Side-chain changes in a minibinder against SsrA-binding protein

The target is SsrA-binding protein: MKNDVLIKNRKARHDYELLETFTAGLKLQGTEIKSIRQGKANLADSYCYFEGEELFVKNMHIAEYDHGNIFNHDPLRERKLLLSRRELDKLQKKLKDQGLTIVTLRLYINDRGWAKLDIALAKGKKQHDKRDTLKEKQQKRDMDRAKASY

The starting binder, our first parent sequence, is: EEEEEIDFSNLSPEQIKEYIELQEDYQLMIFAYLQEILYEIMRRIEKILEKRYKKNGDEEYEKALDRLDEIFEEIKDELSEEIEEIIERIFEER

In silico complex, binder last:
Amino acid sequence: MKNDVLIKNRKARHDYELLETFTAGLKLQGTEIKSIRQGKANLADSYCYFEGEELFVKNMHIAEYDHGNIFNHDPLRERKLLLSRRELDKLQKKLKDQGLTIVTLRLYINDRGWAKLDIALAKGKKQHDKRDTLKEKQQKRDMDRAKASY
Amino acid sequence: EEEEEIDFSNLSPEQIKEYIELQEDYQLMIFAYLQEILYEIMRRIEKILEKRYKKNGDEEYEKALDRLDEIFEEIKDELSEEIEEIIERIFEER
């Protein structure tokens, strides 16, 4: 089975420094699968959090299916993420280190038919950090110009 | 026999698309349900491997987990093929 739909969180790399990525499974309802196959999902405001020892995604919007009846899904329901115990333990341990969050990267159904959500351990980009990166680039340009003038 | 097949020649393009999508939706719903069960099994095996191998050093434990990951990917590939075949048979028999 092939699925060519890939829903990306384009804000993730803009707003966050991505430290480590993971691929999680998902348990989806039938109407959610139909909407995802139409590309009708939005990851921009989504993030992951632990409830007890399980990881969930919040604010992942999967639109109602147009031809769904009263059995349609809640577009913003929280969804449990499926990861190995090794992965969950690693994430939970690293989240105890302050300043980290888990963001979503992309939602898709892979070539074998498994619904997947790529997520990342991430750190918010501060205005100061962006300024340091620009300062490093400026310093490198200044050094390059000094060499050329010699 | 004739009773097994759907005659696509009498269906509109929209009706054929709906039939194919229904079959694919069933497959994907089964995969979603099975994925949770498979991860639960994997996580229980990981606990057994931790008890058995972590005392012997992190290298042996990580090697065992790597082997588990390989086996699990093989199982998922095999299940995908088997489930596709089962779904195709069910839809043919209707």
């Amino acid at each position: 089975m092939k699925n060519d739909v890939l829903i990306k969180n384009r804000k993730a790399r803009h707003d966050y420094e991505l430290l480590e990525t993971f691929t999680a499974g998902l348990k989806l309802q039938g109407t959610e699968i139909k909407s995802i196959r139409q590309g009708k999902a939005n990851l921009a405001d989504s993030y992951c959090y632990f409830e007890g020892e399980e990881l969930f995604v919040k604010n992942m919007h999967i639109a109602e299916y147009d031809h769904g009846n009263i059995f349609n899904h809640d577009p913003l329901r929280e969804r449990k993420l499926l990861l190995s115990r090794r992965e969950l333990d690693k994430l939970q341990k690293k989240l105890k280190d302050q300043g980290l969050t888990i963001v979503t990267l992309r939602l898709y159904i892979n070539d074998r038919g498994w619904a997947k959500l790529d997520i990342a351990l991430a750190k918010g980009k501060k205005q100061h950090d962006k300024r340091d990166t620009l300062k490093e680039k400026q310093q490198k340009r200044d050094m390059d110009r000094a060499k050329a003038s010699y | 026999e004739e009773e097994e097949e759907i005659d696509f020649s009498n269906l509109s393009p929209e009706q054929i698309k709906e039939y194919i999508e229904l079959q694919e939706d069933y497959q994907l719903m089964i995969f979603a349900y099975l994925q949770e069960i498979l991860y639960e099994i994997m996580r229980r095996i990981e606990k057994i491997l931790e008890k058995r191998y972590k005392k012997n050093g992190d290298e042996e434990y990580e090697k065992a987990l790597d082997r588990l990951d390989e086996i699990f990917e093989e199982i998922k590939d095999e299940l995908s093929e088997e489930i596709e075949e089962i779904i195709e048979r069910i839809f043919e028999e209707r």

All structures and effects here come from computation, not from experiment.

The first mutant is E62L+D69E+K76M, all in the binder's second helix. E62 and D69 form salt bridges with target R86, while K76 rests on target W114 near the like-charged K116. Predicted binding shows a large loss relative to the parent sequence. No reliable complex emerges; weaker charge pairing with R86 is one possible cause.

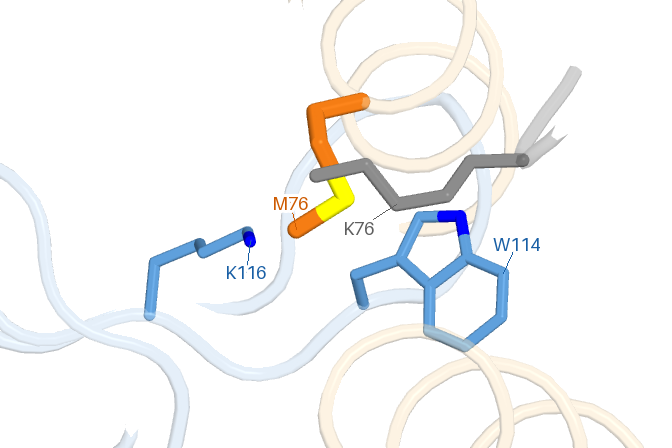
K76M beside target W114 and K116, with the old side chain gray, the new one orange and target residues blue. Dashes in these pictures mark polar contacts in a single prediction; the discussion ignores those that don't recur across predictions.

In Q35Y+L65W, the first-helix glutamine being replaced hydrogen-bonds to target K116 and the backbone of L26 and A115, and the leucine lies against target R86. The pair leaves the modelled hold on the target far looser. The binder cannot be placed with confidence, perhaps because neither site accommodates a bulky ring.

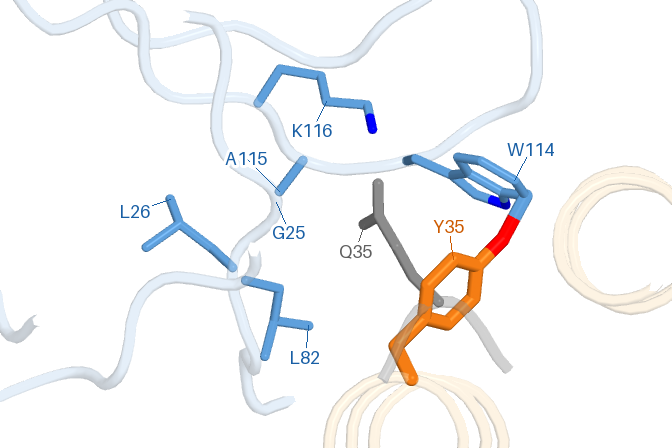
Q35Y with target L26, W114, A115 and K116.

E24M+E62K replaces glutamates that pair with target R37 and R86, respectively. Affinity is expected to fall sharply. The docking becomes uncertain, plausibly because both salt bridges go and a lysine now faces an arginine.

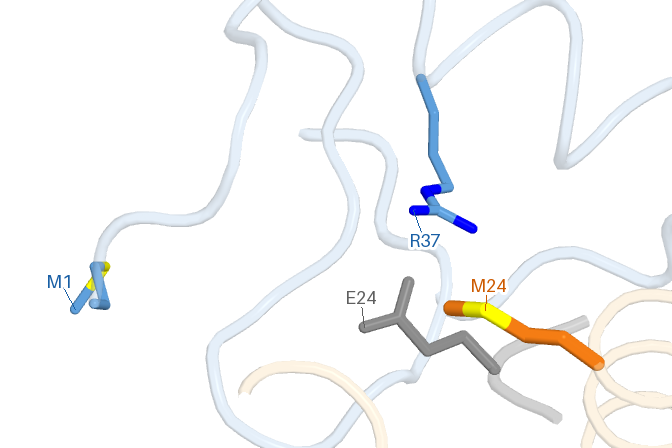
E24M with target M1 and R37.

E36Q+M42L+R43E alters the first helix, where E36 pairs with target K27, M42 touches target S84, and R43 bridges to target E54 despite the nearby R85. This is predicted to impair binding severely. No dependable arrangement remains to inspect, though a glutamate at 43 could repel target E54.

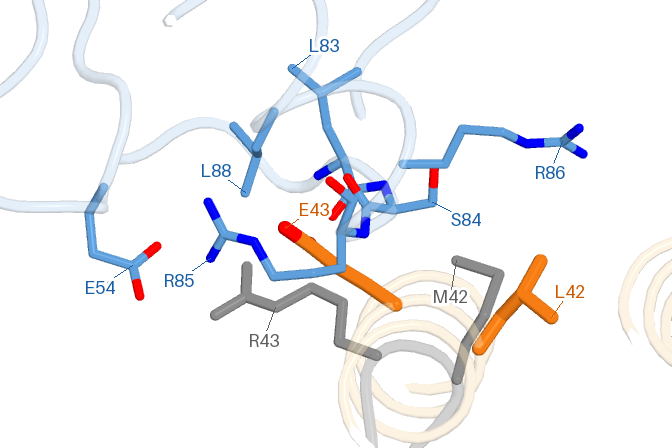
R43E and M42L with target E54, S84 and R85.

In E21I+L38Y+R43S, E21 and L38 only graze target R37 and W114, while R43 supplies the bridge to target E54. The computed result is a large loss against the parent sequence, with no settled binding mode. Losing R43 is common to this mutant and the previous one, which makes it a suspect.

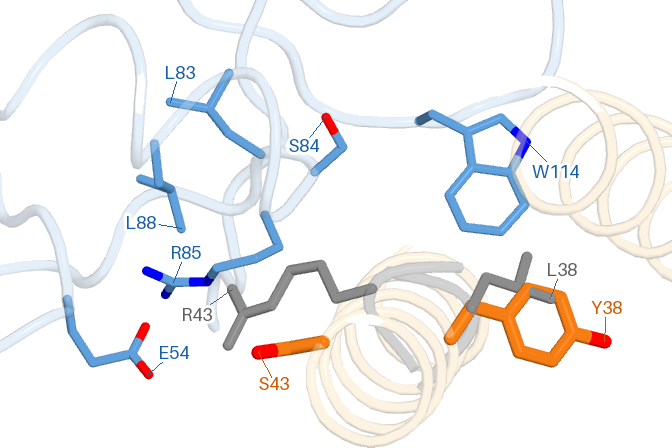
R43S and L38Y with target E54, R85 and W114.

A32R+E62D+K76R changes an alanine that brushes target L28, the glutamate paired with target R86, and the lysine on target W114. The predicted grip is much weaker, and the binder's position is unclear. Arginine may crowd the alanine's site, or the shorter aspartate may fall short of R86.

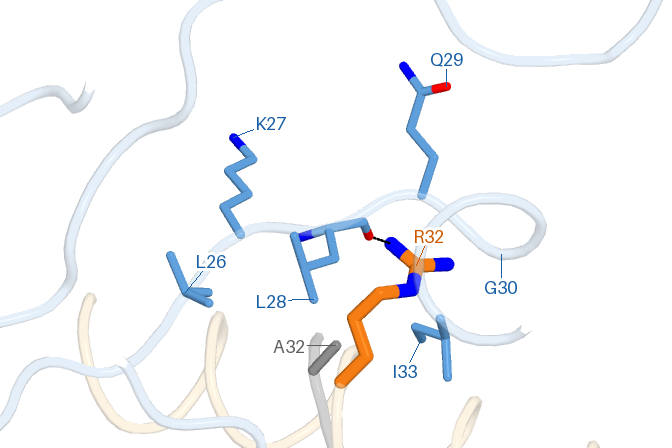
A32R with target K27, L28 and G30.

E24R+E46Q removes the salt bridge to target R37 and alters a glutamate that hydrogen-bonds to the backbone of target R85 and R86. Predicted affinity decreases. R24 lies against target M1, and Q46 still touches R85 but loses the backbone bonds. A carboxylate probably accepts bonds from backbone amides better than glutamine does, though R24 may share the blame.

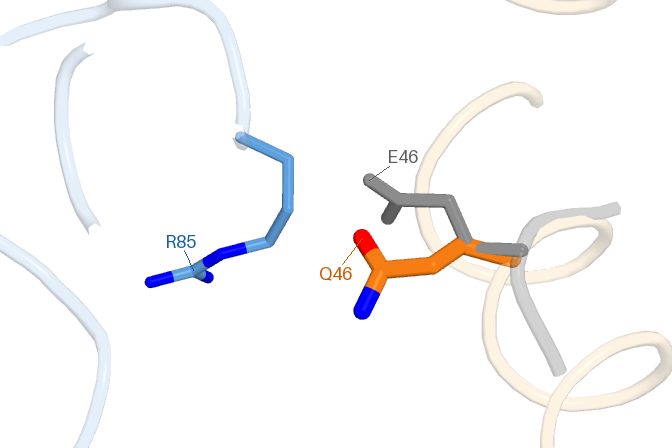
E46Q with target R85.

F31Q+Y39V+E46V replaces the rings lying on target G113 and W114 (F31) and on L82 and L83 (Y39), along with the backbone-binding glutamate. This probably impairs binding greatly. No credible complex forms in the model, consistent with losing both aromatic packing and hydrogen bonds.

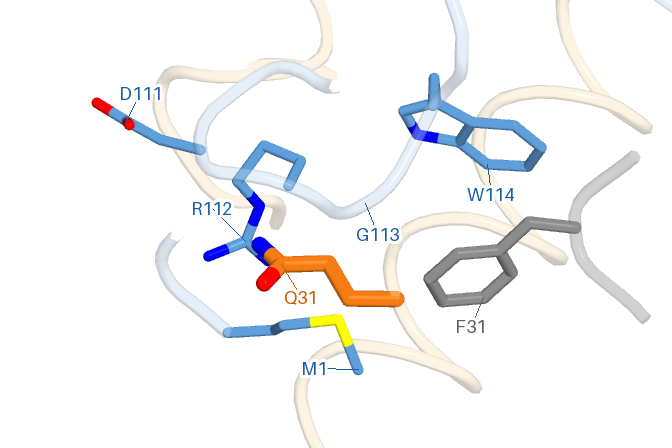
F31Q with target R112, G113 and W114.

In L28K+L65Y+E81D, L28 nestles among target M1, I33, R37 and G113, L65 lies on target R86, and E81 pairs with target R112. Modelled binding falls far below that of the parent sequence. The placement is unreliable, but a lysine seems ill suited to a partly hydrophobic site beside R37.

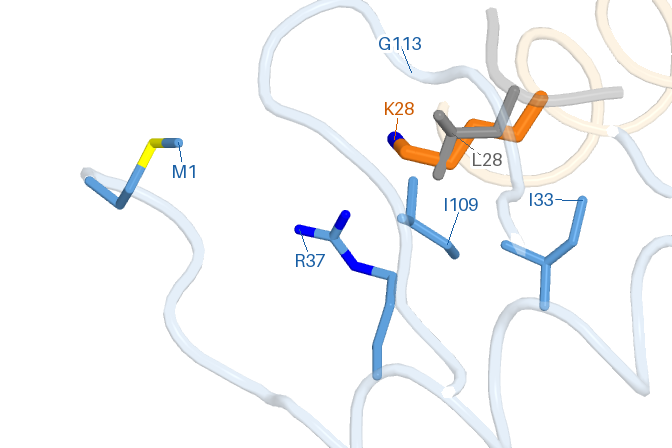
L28K with target M1, I33, R37 and G113.

I20Y+E36P+S80A changes an isoleucine with no lasting target contact, the glutamate paired with target K27, and a serine hydrogen-bonded to target R112 and W114. The predicted hold is tighter, and this becomes the parent sequence. Y20 makes no consistent contact, P36 sits against target K27 and L82, and A80 stays on R112. Binder Y39 gains a hydrogen bond to target K116. Several polar contacts vanish, so the contacts do not readily explain the gain, and no single change can claim it.

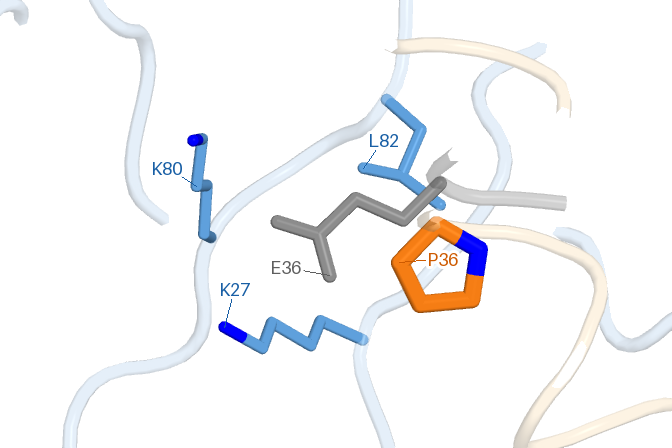
E36P with target K27 and L82.

Q35W+L65E again replaces the glutamine bonded to target L26, A115 and K116, and the leucine on target R86. Affinity will probably drop steeply. No trustworthy complex results; like tyrosine, tryptophan probably cannot reproduce the glutamine's bonds in that space.

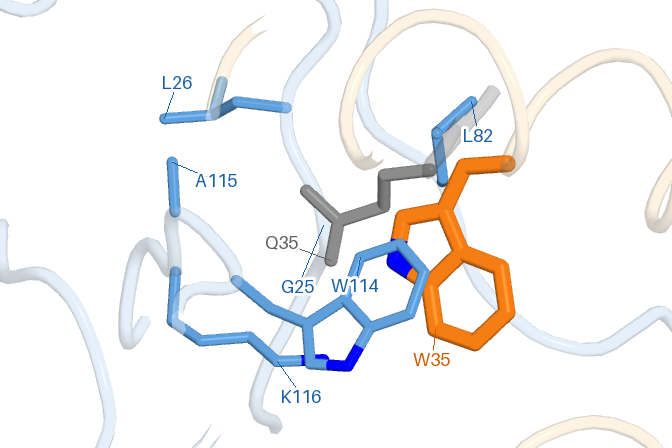
Q35W with target L26, W114, A115 and K116.

F31Y+D69Q alters the ring against target R112, G113 and W114 and an aspartate paired with target R86. This probably makes little difference to binding, and the parent sequence stays. Y31 keeps the same neighbors, while Q69 gives up the salt bridge and just grazes target S84. That bridge appears dispensable, at least alongside Y31.

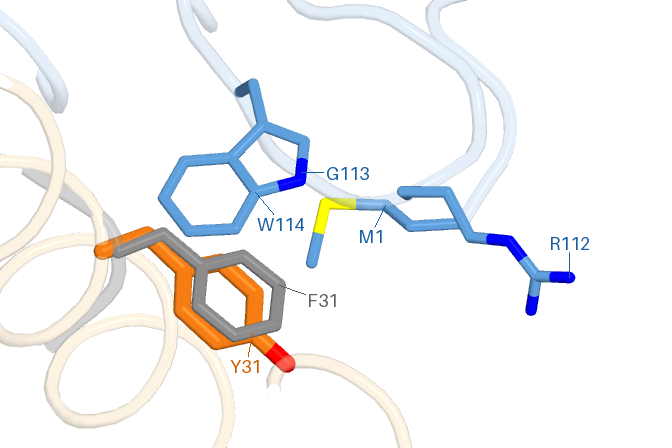
F31Y with target R112, G113 and W114.

E46A+L65R changes the glutamate bound to the backbone of target R85 and R86 and the leucine resting on R86. The prediction is a large loss of binding. A46 has no persistent contact, R65 scarcely reaches target R85, and binder Y39 loses its bond to target K116. The likely trouble is a missing anchor plus added positive charge near the target's arginines.

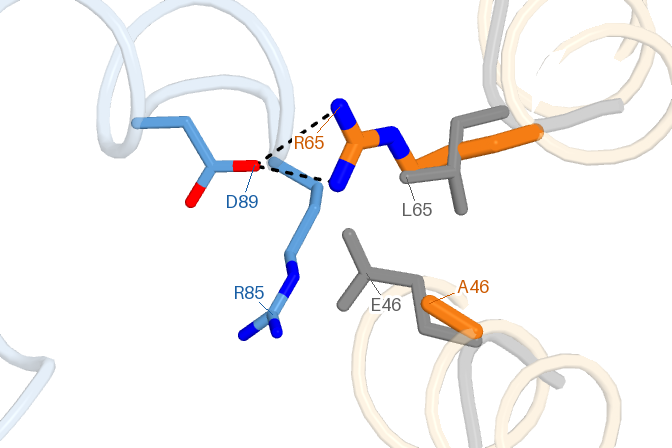
E46A and L65R with target R85 and D89.

E46K+L65S replaces the same pair of residues facing target R85 and R86. It leaves the computed hold far looser, with no well-defined docking. Lysine cannot accept the backbone hydrogen bonds, and serine would cover little of R86.

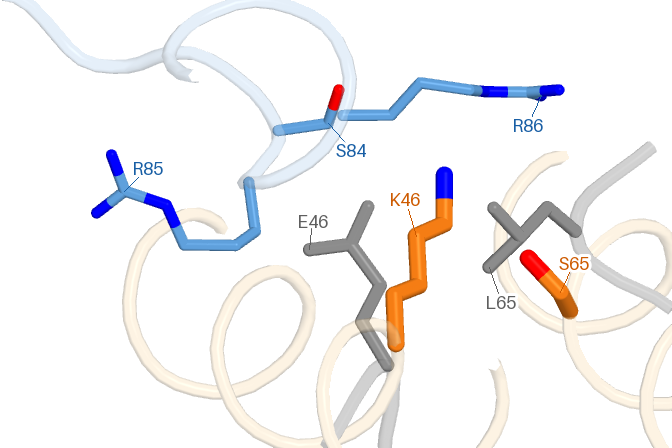
E46K and L65S with target S84, R85 and R86.

In E24D+L65F+E84D, E24 both pairs with and lies along target R37, L65 touches target R86, and E84 skims target M1 and R112. Affinity is expected to decrease. D24 keeps the salt bridge but not the packing on R37, and F65 stays on R86, adding a backbone hydrogen bond. Binder D25 loses its bridge to R37, and binder L28 leaves target I109 and G113, suggesting that the first helix sits less snugly.

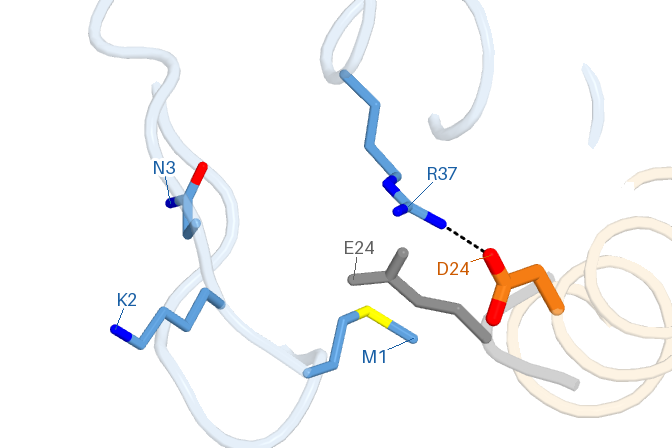
E24D with target M1 and R37.

E21D+K76M changes a glutamate that only brushes target R37 and the lysine on target W114 beside K116. This is predicted to improve binding, and both changes are kept. D21 now lies against R37, with a salt bridge and a backbone hydrogen bond. M76 stays on W114 without the charge repulsion, and binder A80 also reaches that ring, although binder Q35 loses its bond to target L26. Either change could account for the gain. K76M also appeared in the first mutant, whose loss therefore more likely came from its partners.

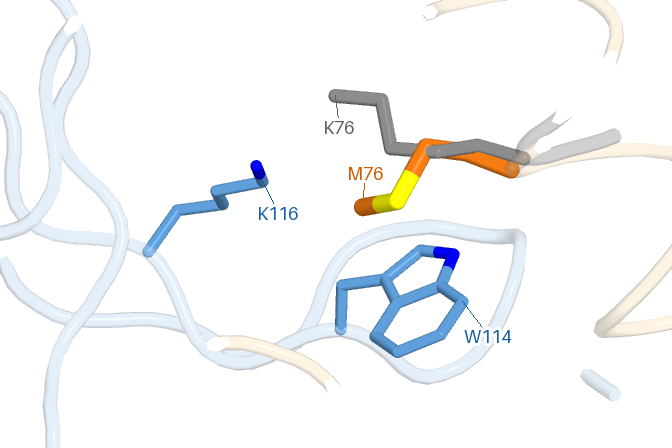
K76M with target W114 and K116.

The best design carries I20Y+E21D+E36P+K76M+S80A, and is predicted to bind far better than the start, with a confidently modelled interface: EEEEEIDFSNLSPEQIKEYYDLQEDYQLMIFAYLQPILYEIMRRIEKILEKRYKKNGDEEYEKALDRLDEIFEEIMDELAEEIEEIIERIFEER

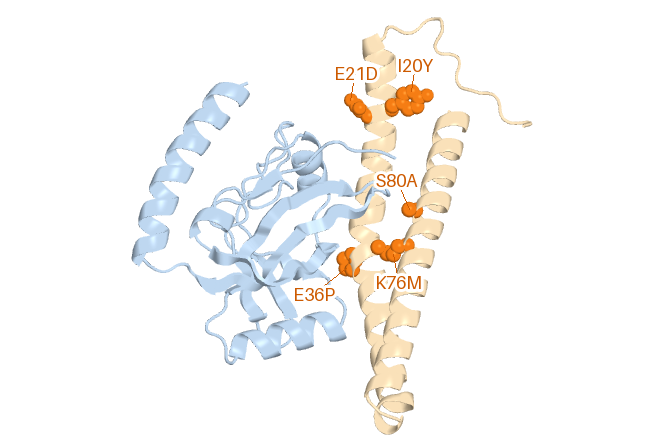
The final complex, with the target pale blue, the binder pale orange and side chains that differ from the start as orange spheres.

The predictions favor acidic side chains facing this target's arginines: binder D21, E24 and D25 around R37, E62 and D66 at R86, and D77 at R112, with D69 apparently less important. Between those charged patches, they favor nonpolar cover for target W114 from binder F31, L38, M76 and A80, with tyrosine tolerated at 31. Binder L28 fills the site by target I109 and G113, while P36 and Y39 cover target L82.

The binder's specific polar anchors appear to be Q35 at target A115 and K116, R43 at target E54, and E46 on the backbone of target R85 and R86. Every mutant altering one of these, or E62 or L65, is predicted to bind worse, although each carries other changes too. On that evidence, the models argue for keeping leucine at 65 and avoiding bulky rings at 35, loss of the carboxylate at 46, and new positive charge near target R37 or R86.